The target is a TetR-like C-terminal domain-containing protein from the Terrabacteria group.

Target sequence: MRRTNTMQTILKRAIERGEIKEEKASERISWLPIDLIRHELLTTYELVTEETIIEIVDDIFLHLIK

Starting minibinder: MSIKRQNYEAFFRLYKSVLKVLSFESSKEAEKLSSLVDEAIEEFEEYFDFIDETEDEEEAIENTLDFVDGFMEEVLERAEEEEQ

Predicted complex (target, then binder):
């Protein structure tokens, strides 16, 4: 369940650039947007819309990492 | 369009959206990353169209995420190499 993911790579590079703080890049936070998408795919059987992705990223994830 | 196509598009679009909000300090760098993600999606679609037949939805999603992550790692490596 807790393998590495590319989100962790993205967050580490943002830390190196000084865009986010290291304490914001926990393993749980890195999986959260992925797990939200997985949930949408498994429960709705409909297209995951651009609006849903933006809500997950802009309204949830960004607030956790910045 | 098949459910499996939706799976990889959702994960690629998720990563693309995350990269956009993190900016990478310049609009030129953000545009380059966006273009590399689009190229990765095209390459993935050529590859996956021939293998998209698993019936286990949960397994299909996990396998898709593994492949998308592999393509995204290549995107990030190429972007880093071009910054030299």

All structures, gains, losses and neutral results described here are computed estimates, not measurements.

The first variant carries the binder mutations N7F and D66Y and ranks about level with the starting sequence. In helix 1, F7 lies against target L41, as the asparagine does. In helix 3, Y66 trades a salt bridge with target R3 for packing against the same residue. Neither mutation is kept.

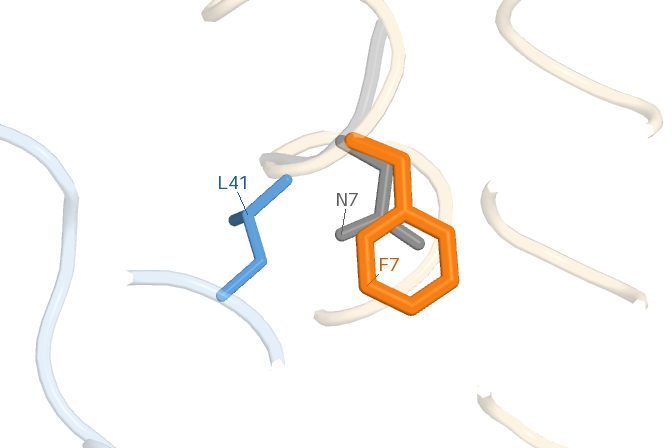
N7F beside target L41, with the old side chain in gray, the new one in orange and target residues in blue. These views use one predicted model apiece and draw its polar contacts as dashes; the text goes by what most predictions agree on, which may be fewer bonds.

With F11L, I61D, L65D and L76M, predicted affinity is far lower. Binder position 11 exchanges target I37 and L41 for I34, and position 61 lets go of target L41 and L42. D65 pairs with target R38 instead of covering W31 and I34, while M76 stays on target T9 and I10. Placing two carboxylates against a hydrophobic surface probably contributes, though no mutation is isolated.

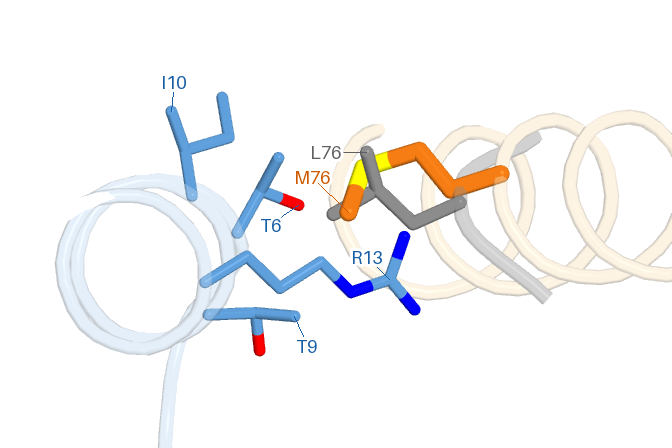
L76M with target T6, T9, I10 and R13.

Q6N with N7Q leaves computed binding essentially unchanged. The two amides keep their respective target partners, L47 and L41, and N6 adds a hydrogen bond to the backbone of target V48 without evident net benefit. The parent sequence is retained.

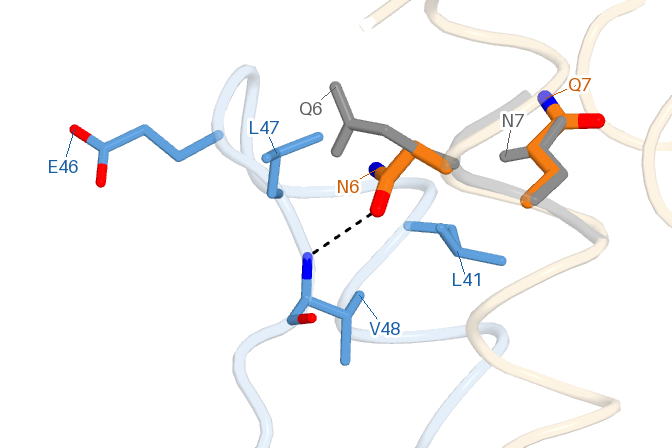
Q6N and N7Q with target L41, E46, L47 and V48.

The predicted effect of F11L and E25Q is negative. Binder L11 still reaches target I37 but no longer L41, while loop position 25 only grazes the target in either form. The likelier cause is therefore removal of the aromatic ring, which is broad enough to span both hydrophobic side chains.

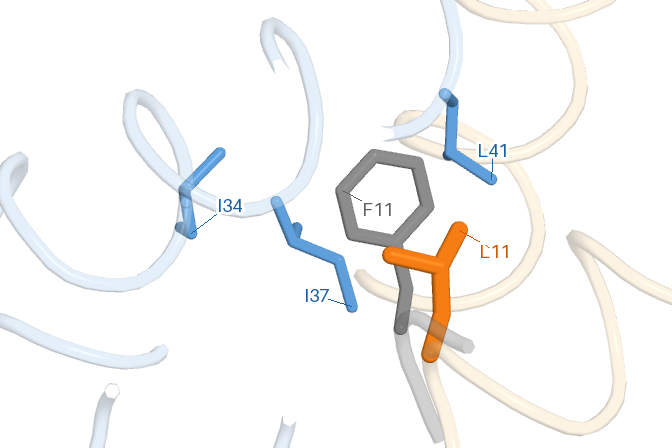
F11L with target I34, I37 and L41.

A variant combining E57D and E73K ranks worse than the parent sequence. Binder D57 picks up a contact with target Y45. However, E73 packs against and hydrogen-bonds to target T6 and T9, whereas K73 only brushes T6. A carboxylate can accept hydrogen bonds from threonine hydroxyls and lysine cannot, but the cost cannot be assigned to either mutation alone.

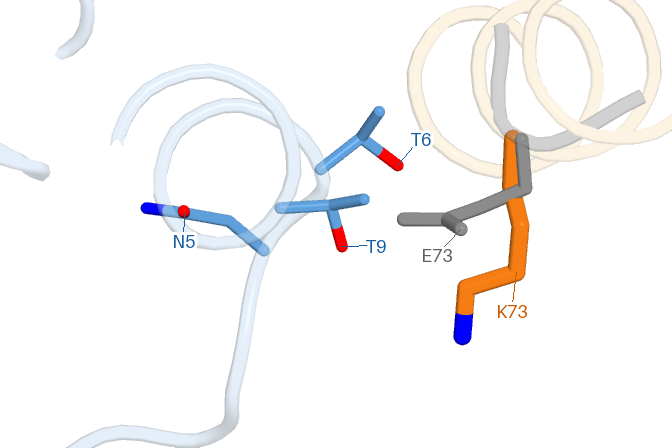
E73K with target N5, T6 and T9.

Computed binding goes down with R13I and L14V. Binder position 13 keeps its contact with target I53. L14 sits among target M7, P33, I34 and I37, whereas V14 meets only I37 and I53, suggesting that the shorter, β-branched side chain underfills this hydrophobic site.

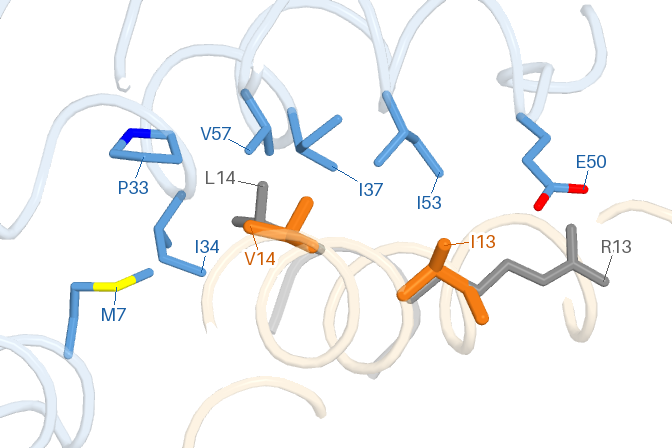
L14V and R13I with target M7, P33, I34, I37 and I53.

The variant with V18I and E57W is inferior by the score. Binder I18 adds target P33 to the valine's partners, M7, V57 and F61, and W57 settles on target L41 and L42, hydrogen-bonding to the L41 backbone. Meanwhile, binder R13 loses target I53 and binder L14 loses target M7, so the added bulk may disturb the fit nearby.

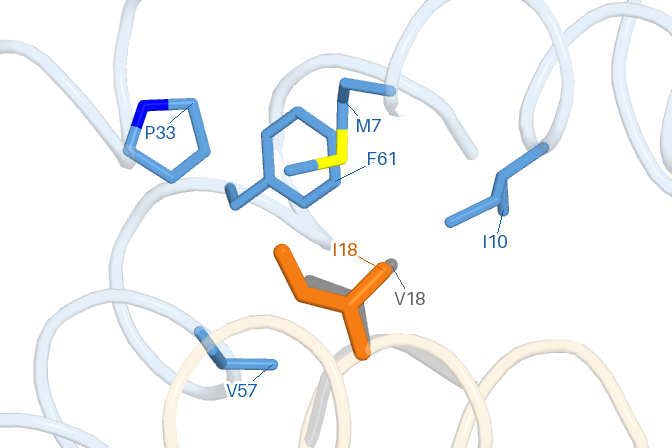
V18I with target M7, I10, P33, V57 and F61.

A10L together with S23P gives lower predicted affinity. Binder L10 reaches target I53 as well as V48, and position 23 remains at the margin of the interface. These contacts do not explain the decline. Proline, which lacks a backbone amide hydrogen, may distort the end of helix 1, or the leucine may crowd its site.

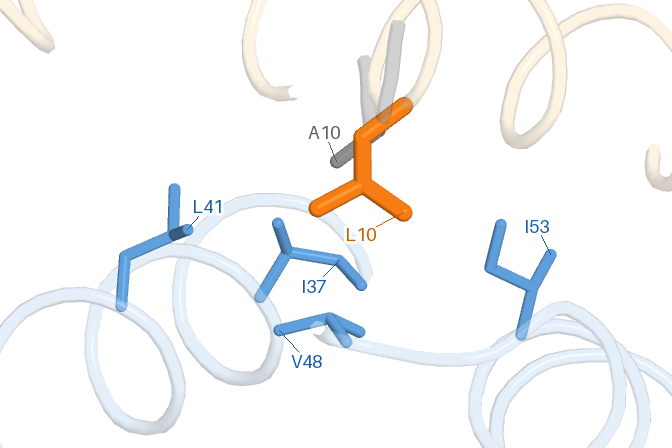
A10L with target I37, L41, V48 and I53.

For A79L and E82L, the predicted effect is positive. Neither helix 3 position holds a stable target contact before or after, so the benefit appears indirect. Elsewhere, binder N7 gains packing with target L47 and hydrogen bonds to the backbone of target E46 and V48, although the link to these distant mutations is unclear. This variant becomes the parent sequence.

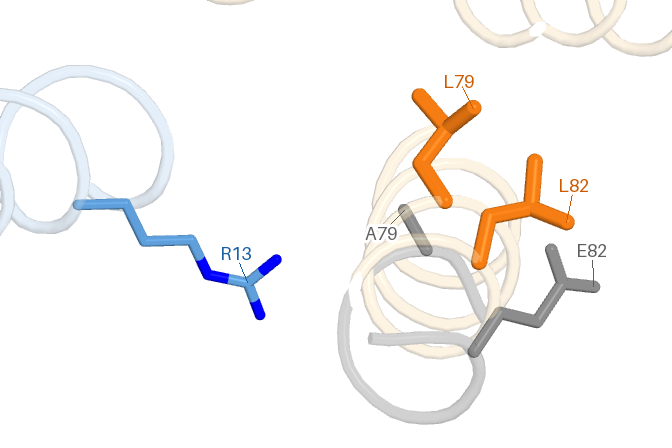
A79L and E82L with target R13.

On this background, Q6N with V21D ranks worse. Binder V21 lies on target V57 and L62, whereas D21 loses V57 and brings a negative charge close to target D58, where repulsion is plausible. Binder N6 hydrogen-bonds to the backbone of target V48, but N7 gives up both of its bonds to that loop.

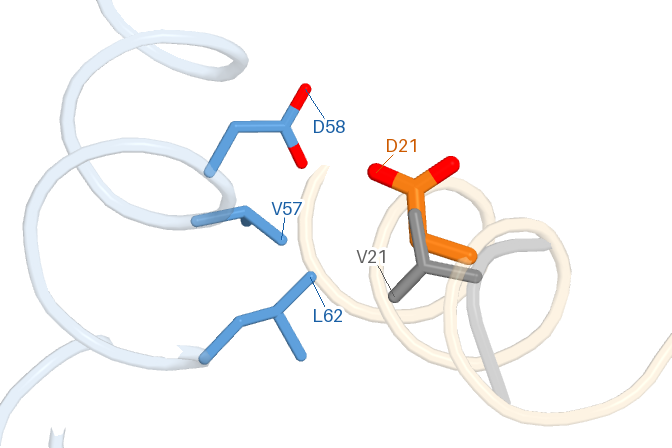
V21D with target V57, D58 and L62.

E57N, E58D, E62F and E77I together send computed binding sharply down. Binder positions 57 and 58 both leave target L42, although D58 finds a hydrogen bond to target Y45. F62 cannot maintain the glutamate's salt bridge with target R38, and I77 makes no lasting contact. The combined losses may loosen the start of helix 3 from the target.

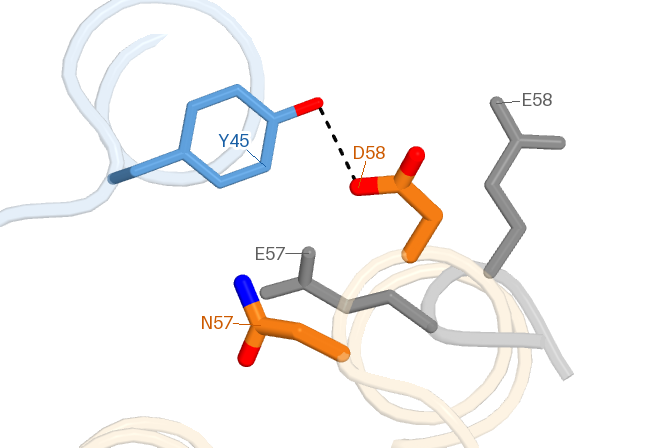
E58D and E57N with target Y45, with the old binder superimposed on the new pose.

The variant carrying Y8F, L14A, L22H and E58R ranks far worse. Its placement on the target is too uncertain for new contacts to be described. In the parent sequence, Y8 contacts target L41, L14 target P33 and I34, L22 target I65, and E58 target L42. Shrinking one leucine and making the other polar plausibly removes important hydrophobic packing.

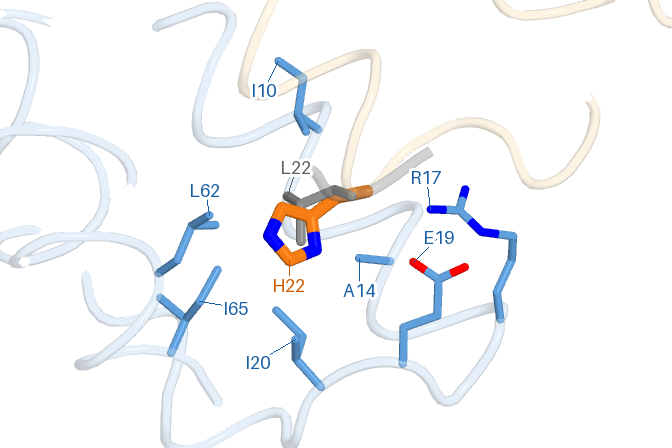
L22H with target I10, A14, I20, L62 and I65.

Predicted affinity is lower with N7Q and V21D. The longer Q7 keeps target L41 but loses the packing and backbone hydrogen bonds that N7 makes along the target loop from E46 to V48. Binder D21 again leaves target V57 and approaches D58. Either change could contribute.

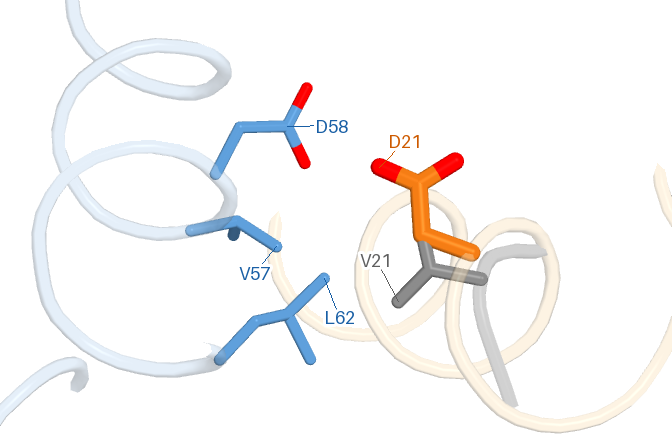
V21D with target V57, D58 and L62.

The predicted effect of S17G with E73K is roughly neutral, and the parent sequence stands. Binder position 17 scarcely meets the target as either serine or glycine. K73 loses the hydrogen bonds to target T6 and T9 but still rests on T6, and binder N7 loses its bonds to the target backbone. Neither set of hydrogen bonds therefore seems indispensable.

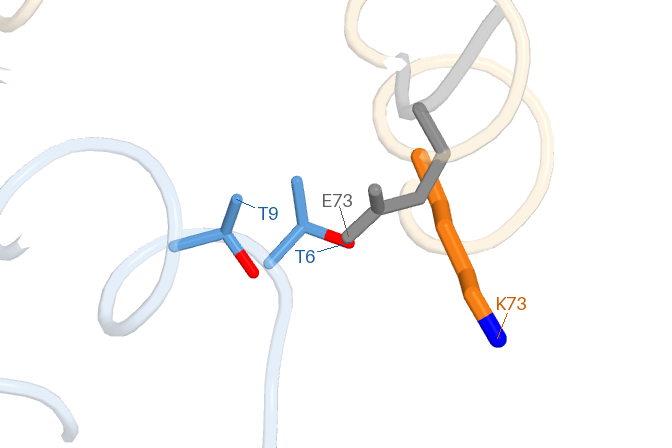
E73K with target T6 and T9.

Combining S17L, V21D, S23L and E25S gives higher predicted affinity. Binder L17 packs against target I53, I54 and V57, which the serine hardly reaches. L23 replaces a hydrogen bond to target R17 with packing on target R13, A14 and R17, where the arginines' aliphatic stems can suit a leucine. S25 stays clear of the target, and D21 still lies near target D58. Since both earlier V21D variants rank worse, the leucines probably supply the gain despite the aspartate. All four mutations pass into the parent sequence.

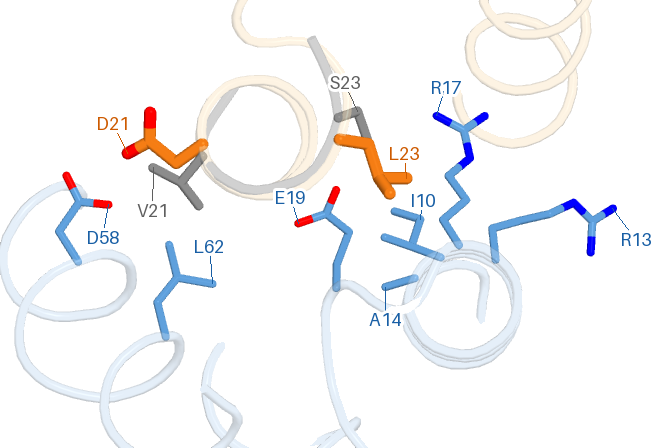
S23L and V21D with target R13, A14, R17, D58 and L62.

Adding R13I, L17M, L23Y and D66Y yields a variant that is inferior by the score. Binder I13 keeps target I53 but forfeits the arginine's salt bridge with target E50 and its hydrogen bond to the V48 backbone. M17 retains the leucine's partners and adds target E50, Y23 holds only target R17, and Y66 loses the salt bridge with target R3. As D66Y is tolerated alongside N7F, positions 13 and 23 are the likelier sources of the decline.

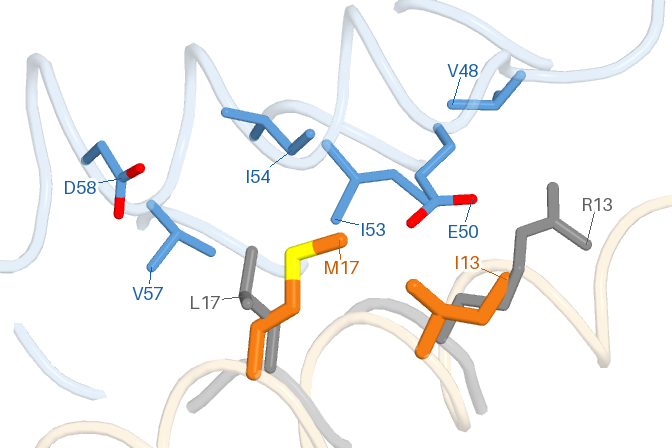
L17M and R13I with target V48, E50, I53, I54 and V57.

The best design overall carries S17L, V21D, S23L, E25S, A79L and E82L. It ranks better than the starting sequence, and its interface is predicted with confidence.

Final sequence: MSIKRQNYEAFFRLYKLVLKDLLFSSSKEAEKLSSLVDEAIEEFEEYFDFIDETEDEEEAIENTLDFVDGFMEEVLERLEELEQ

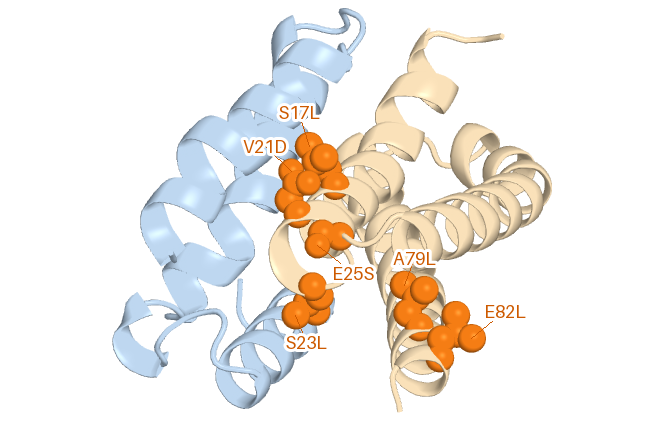
The whole final complex, with the target in pale blue, the binder in pale orange and side chains that differ from the start as orange spheres.

Against this target, the predictions favor a closely fitted hydrophobic face on binder helix 1: aromatic F11 across target I37 and L41, L14 against target P33, I34 and I37, compact V18 beside target M7, V57 and F61, and L22 on target L62 and I65. Leucines at binder positions 17 and 23 appear to extend this face, and helix 3 supports it with I61 and L65 on target L41, L42 and I34. Around this core, the favored design places N7 on the target's E46 and V48 backbone, R13 opposite target E50, and acidic helix 3 residues opposite target R3 and R38. Binder L79 and L82 are favored as a pair, without direct contact.

The predictions disfavor variants that shrink binder positions 11 or 14, put charge at 61 and 65, or replace several helix 3 glutamates at once. Variants with extra bulk at 10 or 18, or with proline or tyrosine at 23, also rank worse, though always alongside other mutations. Binder D21 remains in the best design, but with target D58 so close, a nonpolar side chain there is probably the better choice.